The target is the DUF5103 domain-containing protein from the Chryseobacterium group.

Target sequence: MSKFFRFFAVILCISSFLNAQNSKLENKELFFSKEYEKFSQNDDYDGKESQSLHFSAEFKKFISENPETLLYNFKNLNNKVSIITSEDKKLRFYVWDTELGGTMKSFDQIIQYSSNGKVKTIYNKEQSDTPYFISEIIKVPLNNQMYYLVISNGIFSTKDMAQAIQAFTIRKDQLIDSDKIFKTKTTTLNKIQVDFDFFSVVDRPERPLKLITFDKDKLYIPIVNKDGVVSKKFLVYQLNNNYFQYIGTK

Starting minibinder sequence: MTEEEIESELRVTRRELREYLRQILIVISLFIGSKKGNSKVRRRIRFKLKRKLFKFKRSFRRLEQLELI

A model of the two together, with the target as the first chain:
Amino acid sequence: MSKFFRFFAVILCISSFLNAQNSKLENKELFFSKEYEKFSQNDDYDGKESQSLHFSAEFKKFISENPETLLYNFKNLNNKVSIITSEDKKLRFYVWDTELGGTMKSFDQIIQYSSNGKVKTIYNKEQSDTPYFISEIIKVPLNNQMYYLVISNGIFSTKDMAQAIQAFTIRKDQLIDSDKIFKTKTTTLNKIQVDFDFFSVVDRPERPLKLITFDKDKLYIPIVNKDGVVSKKFLVYQLNNNYFQYIGTK
Amino acid sequence: MTEEEIESELRVTRRELREYLRQILIVISLFIGSKKGNSKVRRRIRFKLKRKLFKFKRSFRRLEQLELI
Repeated sequence: MSKFFRFFAVILCISSFLNAQNSKLENKELFFSKEYEKFSQNDDYDGKESQSLHFSAEFKKFISENPETLLYNFKNLNNKVSIITSEDKKLRFYVWDTELGGTMKSFDQIIQYSSNGKVKTIYNKEQSDTPYFISEIIKVPLNNQMYYLVISNGIFSTKDMAQAIQAFTIRKDQLIDSDKIFKTKTTTLNKIQVDFDFFSVVDRPERPLKLITFDKDKLYIPIVNKDGVVSKKFLVYQLNNNYFQYIGTK
Repeated sequence: MTEEEIESELRVTRRELREYLRQILIVISLFIGSKKGNSKVRRRIRFKLKRKLFKFKRSFRRLEQLELI
């Protein structure tokens, strides 16, 4: 058999393997879509609870055991599981409504990230039964590292809402969320959160709400009064080479 | 905000923090006492605790914001 024919046969084998992997993921995607519908449509709370917890356990297992999911486009699951991926495709959040909450929402999460060609997952207690969902990942360079600014949104009641920005980085095969990159007048923080009355901004058209915003090199944190009313003024942080520095109000 | 308005809000917010802490301790006692209760009761108490903790932390974040404005 010629060297050219052996090379061609190897290429054909690789193509068949890739097609089989895509079919496996498509079948799993359909399975989880149906399992989500099953618990979501169950009107018996005890049965719904059992099915929702089962979905969460099985979906977390599926993502943790299948590293190729980091780059897979779940086109038929995005309306049930919210999937937020960084622009460099190294960090992905999977978030879904367990439908076990009341006016305070209950979301489950799994976090997936790539370090040195290895894919890892995080789904500890903090990623279960949380009132927060993820809306955005903003990548910024500082401290000679790449940071991911993650925007999260908390639903604590029909009116009690929160939006937060938290810094993550991948360092030594770990996802680090403890770096204090936001410098205020008096301290340093790894997370900034605003708490607000939803009805003070109900007329704003954007969903998710755009309260914390980043434009060019400035981070804008809205000022909220004691009653939860979102003002038109902002605390402003400026990105430099080392951190976000508080520079005053606007 | 005038300095008078800021001082008034600081005073109110500190009082709120003390009251939320007292309420949190009560709810923790109820949660501990409900260990052998049914899961629905325990879930309701857990939700109450999460909401009180959110309100406590919200008041604390308000104190932090007042330092900046």

Nothing here rests on measurement: every structure and every effect on binding is a prediction.

The first trial makes R43V and R62M in the binder's second helix. R43 forms a salt bridge with target E49 and rests against L100, while R62 hydrogen-bonds to the target's V224 backbone and touches N225. Predicted affinity decreases sharply, and both changes are dropped. The variant cannot be placed reliably, perhaps because neither hydrophobic side chain can replace an arginine's polar bonds.

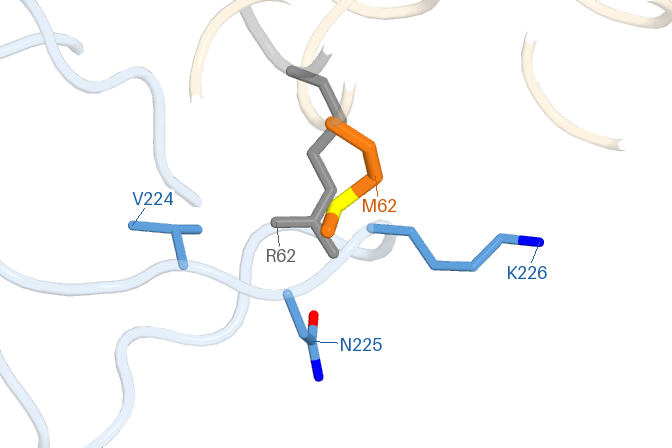
R62M beside target V224, N225 and K226, with the old side chain gray, the new one orange and target residues blue. Only one of the repeated predictions is pictured each time, with dashes for its possible hydrogen bonds; a bond that most other predictions lack is treated as absent in the text.

Trial 2 makes F54I and R58E in the same helix. F54 lies against target F156, D160 and D195, and R58 pairs with D160 and touches D195. The variant underperforms the starting design in silico. The binder shifts, leaving I54 without a lasting contact and E58 against target K226, near the like-charged D227. Losing a ring and reversing a charge beside two aspartates could both contribute.

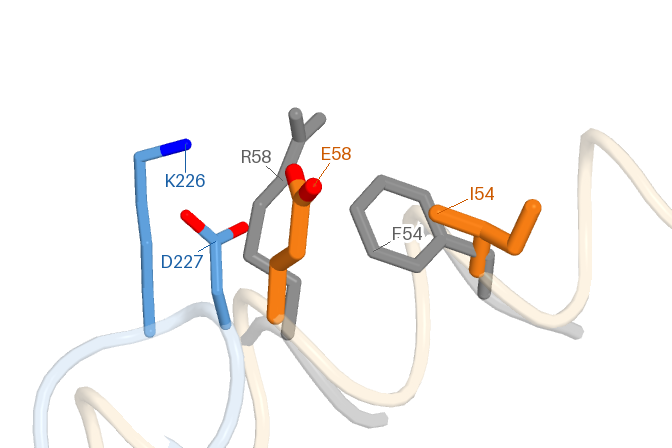
F54I and R58E near target K226 and D227, with the old binder overlaid on the new pose.

Trial 3 combines R61Y with I69M at the binder's tip. R61 touches target Q193 and forms a salt bridge with D195, while I69 only grazes the target. Predicted affinity decreases greatly, so the starting design stays. In an altered pose, Y61 hydrogen-bonds to the backbone of target K191 and Q193, and M69 finds no regular partner. The lost charge pair is a plausible cause.

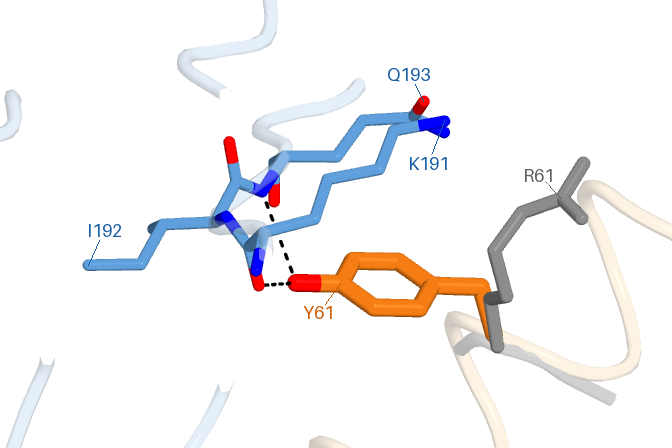
R61Y near target K191, I192 and Q193, with the old binder overlaid on the new pose.

Trial 4 makes F47Q and R51Y midway along the second helix. F47 rests on target G101, while R51 touches M104 and hydrogen-bonds to the F156 backbone. Predicted affinity increases, and this becomes the best design so far. Q47 hydrogen-bonds to the target's L100 backbone, and Y51 lies against M104, F156 and D160, bonding to the last. Glutamine probably suits the exposed loop backbone, while tyrosine offers both a ring and a hydroxyl to a mixed surface. Their separate shares are unknown.

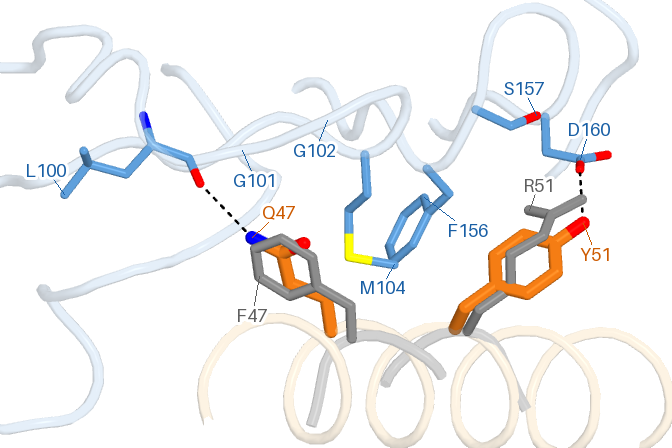
R51Y and F47Q with target L100, G101, M104, F156 and D160.

Trial 5 tries R43F and R58Y. R43 now bonds to target Y45 as well as E49, and R58 still pairs with D160. The variant underperforms the best design so far by a wide margin in silico. No reliable pose emerges, possibly because two salt bridges disappear at once.

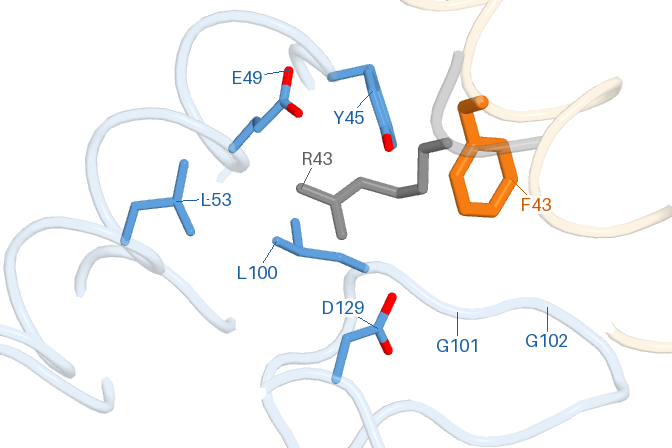
R43F with target Y45, E49, L100 and D129.

In trial 6, Y51N replaces the ring lying on target M104 and F156, and R61Q removes the charge paired with D195. Predicted affinity decreases steeply, and neither change is kept. The binder's placement is uncertain, but these shorter, neutral side chains presumably give up both packing and charge attraction.

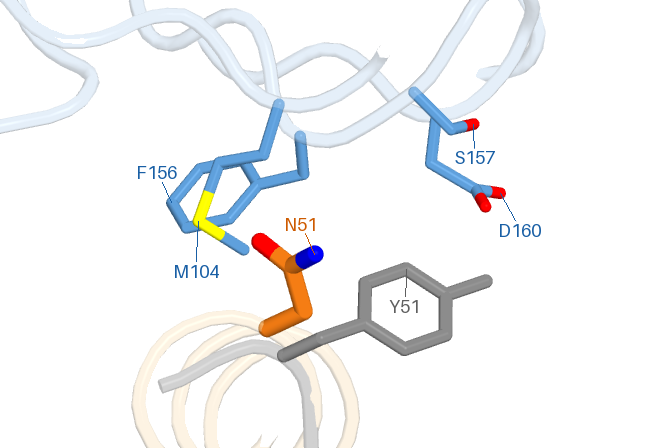
Y51N near target M104, F156 and D160, with the variant overlaid on the earlier pose.

Trial 7 makes R62Q and L68F toward the end of the second helix. R62 bonds to the target's V224 backbone, while L68 nestles against K185, L235 and Y246 and makes backbone hydrogen bonds with K185 and Y246. This pair underperforms in silico and is dropped. Q62 bonds to the target's K226 backbone instead, F68 makes only glancing contact, and binder Q65 and I69 lose their packing with target I223. The ring may fit poorly where leucine sat.

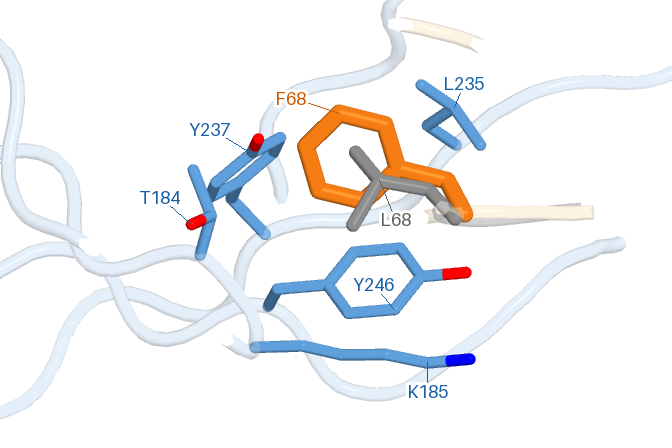
L68F with target T184, K185, L235 and Y246.

Trial 8 makes R43H and R62Y, replacing the arginines that contact target Y45, E49 and L100, and V224 and N225, respectively. Predicted affinity is essentially unchanged, so the best design so far stays. H43 hydrogen-bonds to target D129 and the L100 backbone, Y62 rests on N225 and K226, and binder T13 and E16 engage K226. New contacts seem to balance lost ones.

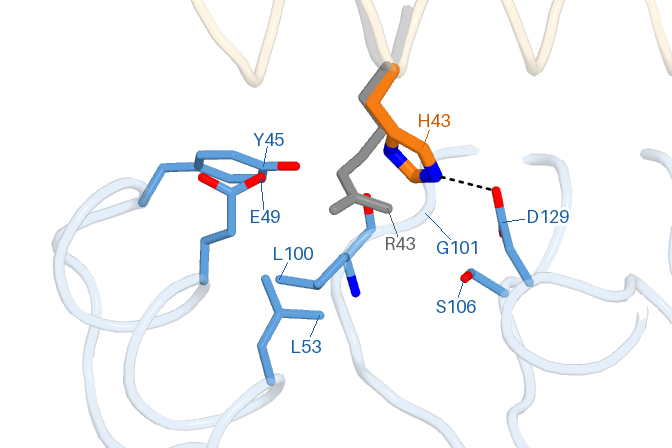
R43H with target Y45, E49, L100 and D129.

Trial 9 makes K50I and E67I, both in the second helix. K50 touches target M104 and holds D129 through a salt bridge and a backbone hydrogen bond, while E67 just brushes K185 and T186. The variant outperforms the best design so far in silico, and both changes are carried forward. I50 sits against target M104 and P131, and I67 makes a backbone hydrogen bond with K185. Binder R46 gains a bond to the target's D129 backbone. Isoleucine probably suits this hydrophobic patch, with nearby arginines satisfying the aspartate.

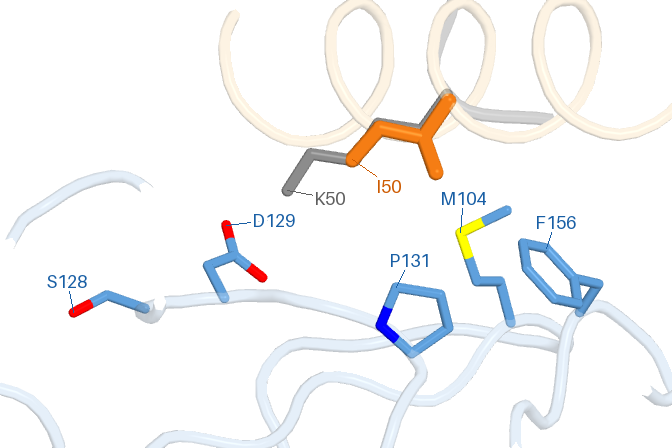
K50I with target M104, D129, P131 and F156.

Trial 10 pairs R43H with F54W. R43 now forms salt bridges with both target E49 and D129, and F54 covers F156, D160 and D195. Predicted affinity holds about level, and the changes are not adopted. H43 again bonds to target D129 and L100, while W54 keeps the ring's contacts and adds a hydrogen bond to D195. A larger aromatic side chain appears to be tolerated.

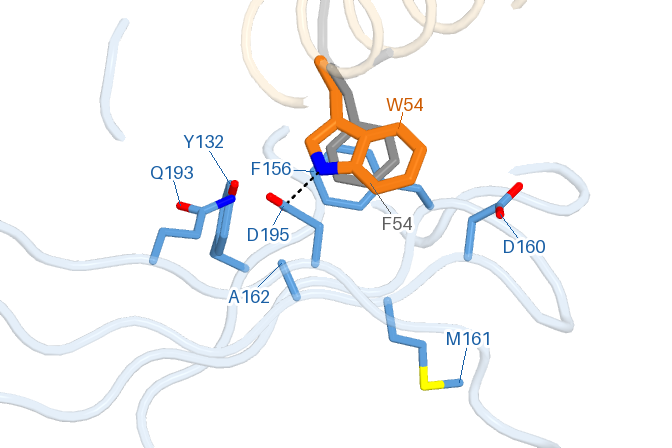
F54W with target F156, D160, Q193 and D195.

Trial 11 makes I50K and R62Y. I50 lies on target M104 and P131, and R62 now contacts K226 and its backbone. Predicted affinity decreases, and the variant is set aside. Y62 rests on target N225 and K226. K50 regains D129 but lacks the P131 contact, and binder R43 and R46 each lose a bond to D129, suggesting competition for that aspartate.

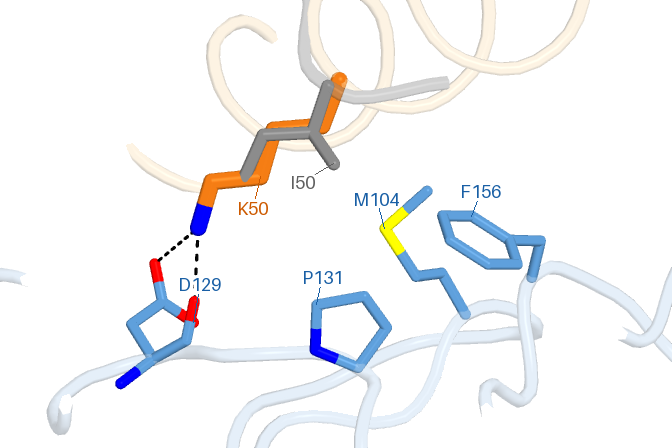
I50K with target M104, D129, P131 and F156.

Trial 12 combines I50K, at the target's M104 and P131 patch, with T13N in the first helix, where T13 has no lasting target contact. In silico, it underperforms the best design so far. N13 also stays clear of the target, and K50 again takes D129 at the expense of binder R43 and R46. That makes the lysine the likelier cause.

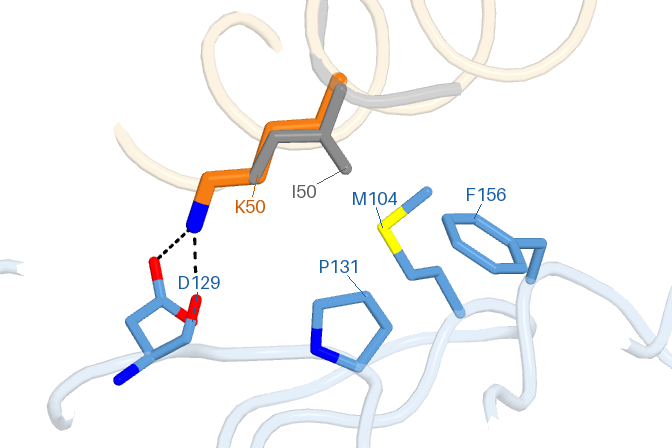
I50K beside target M104, D129 and P131.

Trial 13 joins I50K with F54W, changing the residues on target M104 and P131 and on F156, D160 and D195. Predicted affinity decreases, so neither is kept. W54 bonds to target D195 as before, while binder R46 loses contacts with D129. Lysine at position 50 has now accompanied a decline with three different partner changes, which points to the value of isoleucine.

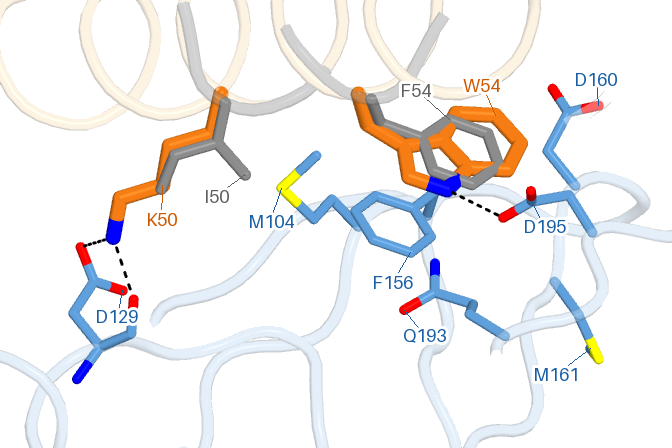
F54W and I50K with target M104, D129, F156, D160 and D195.

Trial 14 makes Q47F and Q65K. Q47 bonds to the target's L100 backbone and touches M104, while Q65, near the helix end, bonds to the V224 backbone and touches I223. The variant underperforms severely in silico and is dropped. With no dependable pose, contacts cannot explain why. The starting design docked with F47, which casts some suspicion on K65.

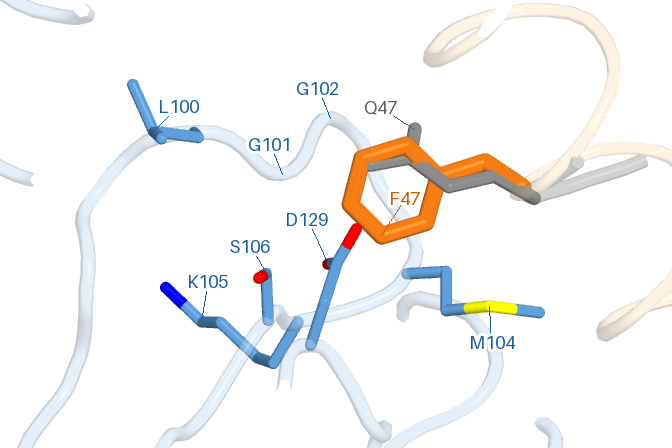
Q47F near target L100, G101 and M104, with the variant overlaid on the earlier pose.

Trial 15 makes K40L and F54L in the second helix. K40 leans on target Y45, and F54 spans F156, D160 and D195. Predicted affinity decreases by a large amount. L40 still touches target Y45, but L54 reaches only F156, and binder Q47 loses its bond to L100. As with isoleucine, a smaller aliphatic side chain seems unable to stand in for the ring, though the lost charge at position 40 may also matter.

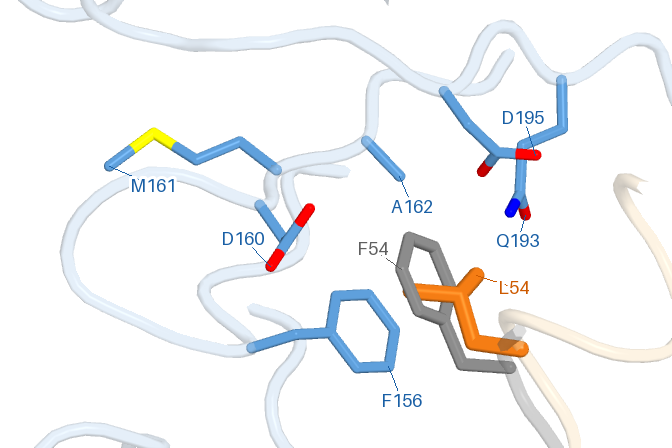
F54L with target F156, D160, Q193 and D195.

The best design overall comes from trial 9. It carries F47Q, K50I, R51Y and E67I, and outperforms the starting design in silico.

Final sequence: MTEEEIESELRVTRRELREYLRQILIVISLFIGSKKGNSKVRRRIRQKLIYKLFKFKRSFRRLEQLILI

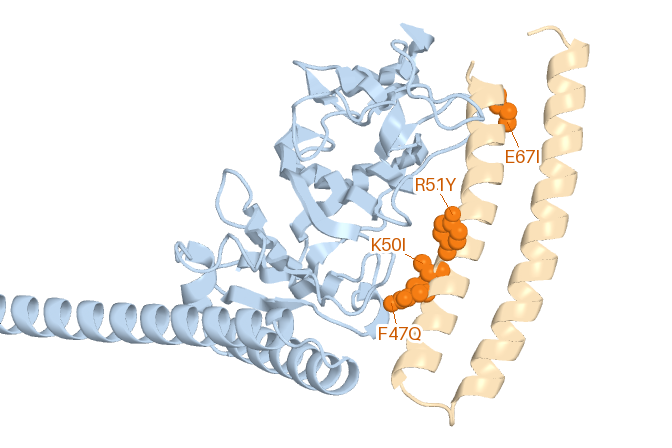
The final complex, with the target pale blue, the binder pale orange and side chains that differ from the start as orange spheres.

The predictions favor a binder whose second helix carries most of the interface, with hydrophobic packing in the middle and polar side chains on either side. Binder position 50 prefers isoleucine against target M104 and P131. Tyrosine suits position 51, beside target F156 and D160, and position 54 favors an aromatic ring, with tryptophan apparently acceptable. Arginines at binder positions 43, 46, 58 and 61 meet the target's acidic E49, D129, D160 and D195, although histidine seems tolerated at 43. Glutamines at 47 and 65 bond to exposed target backbone, and leucine at 68 fits against target L235 and Y246. Position 62 appears more flexible, and isoleucine at 67 is retained without separate evidence of benefit.

The modelled results argue against lysine at 50, smaller aliphatic residues at 54, hydrophobic residues at 43, loss of positive charge at 58 or 61, and phenylalanine at 68. Because every change was tried in a pair, these preferences are inferences, best supported at positions 50 and 54.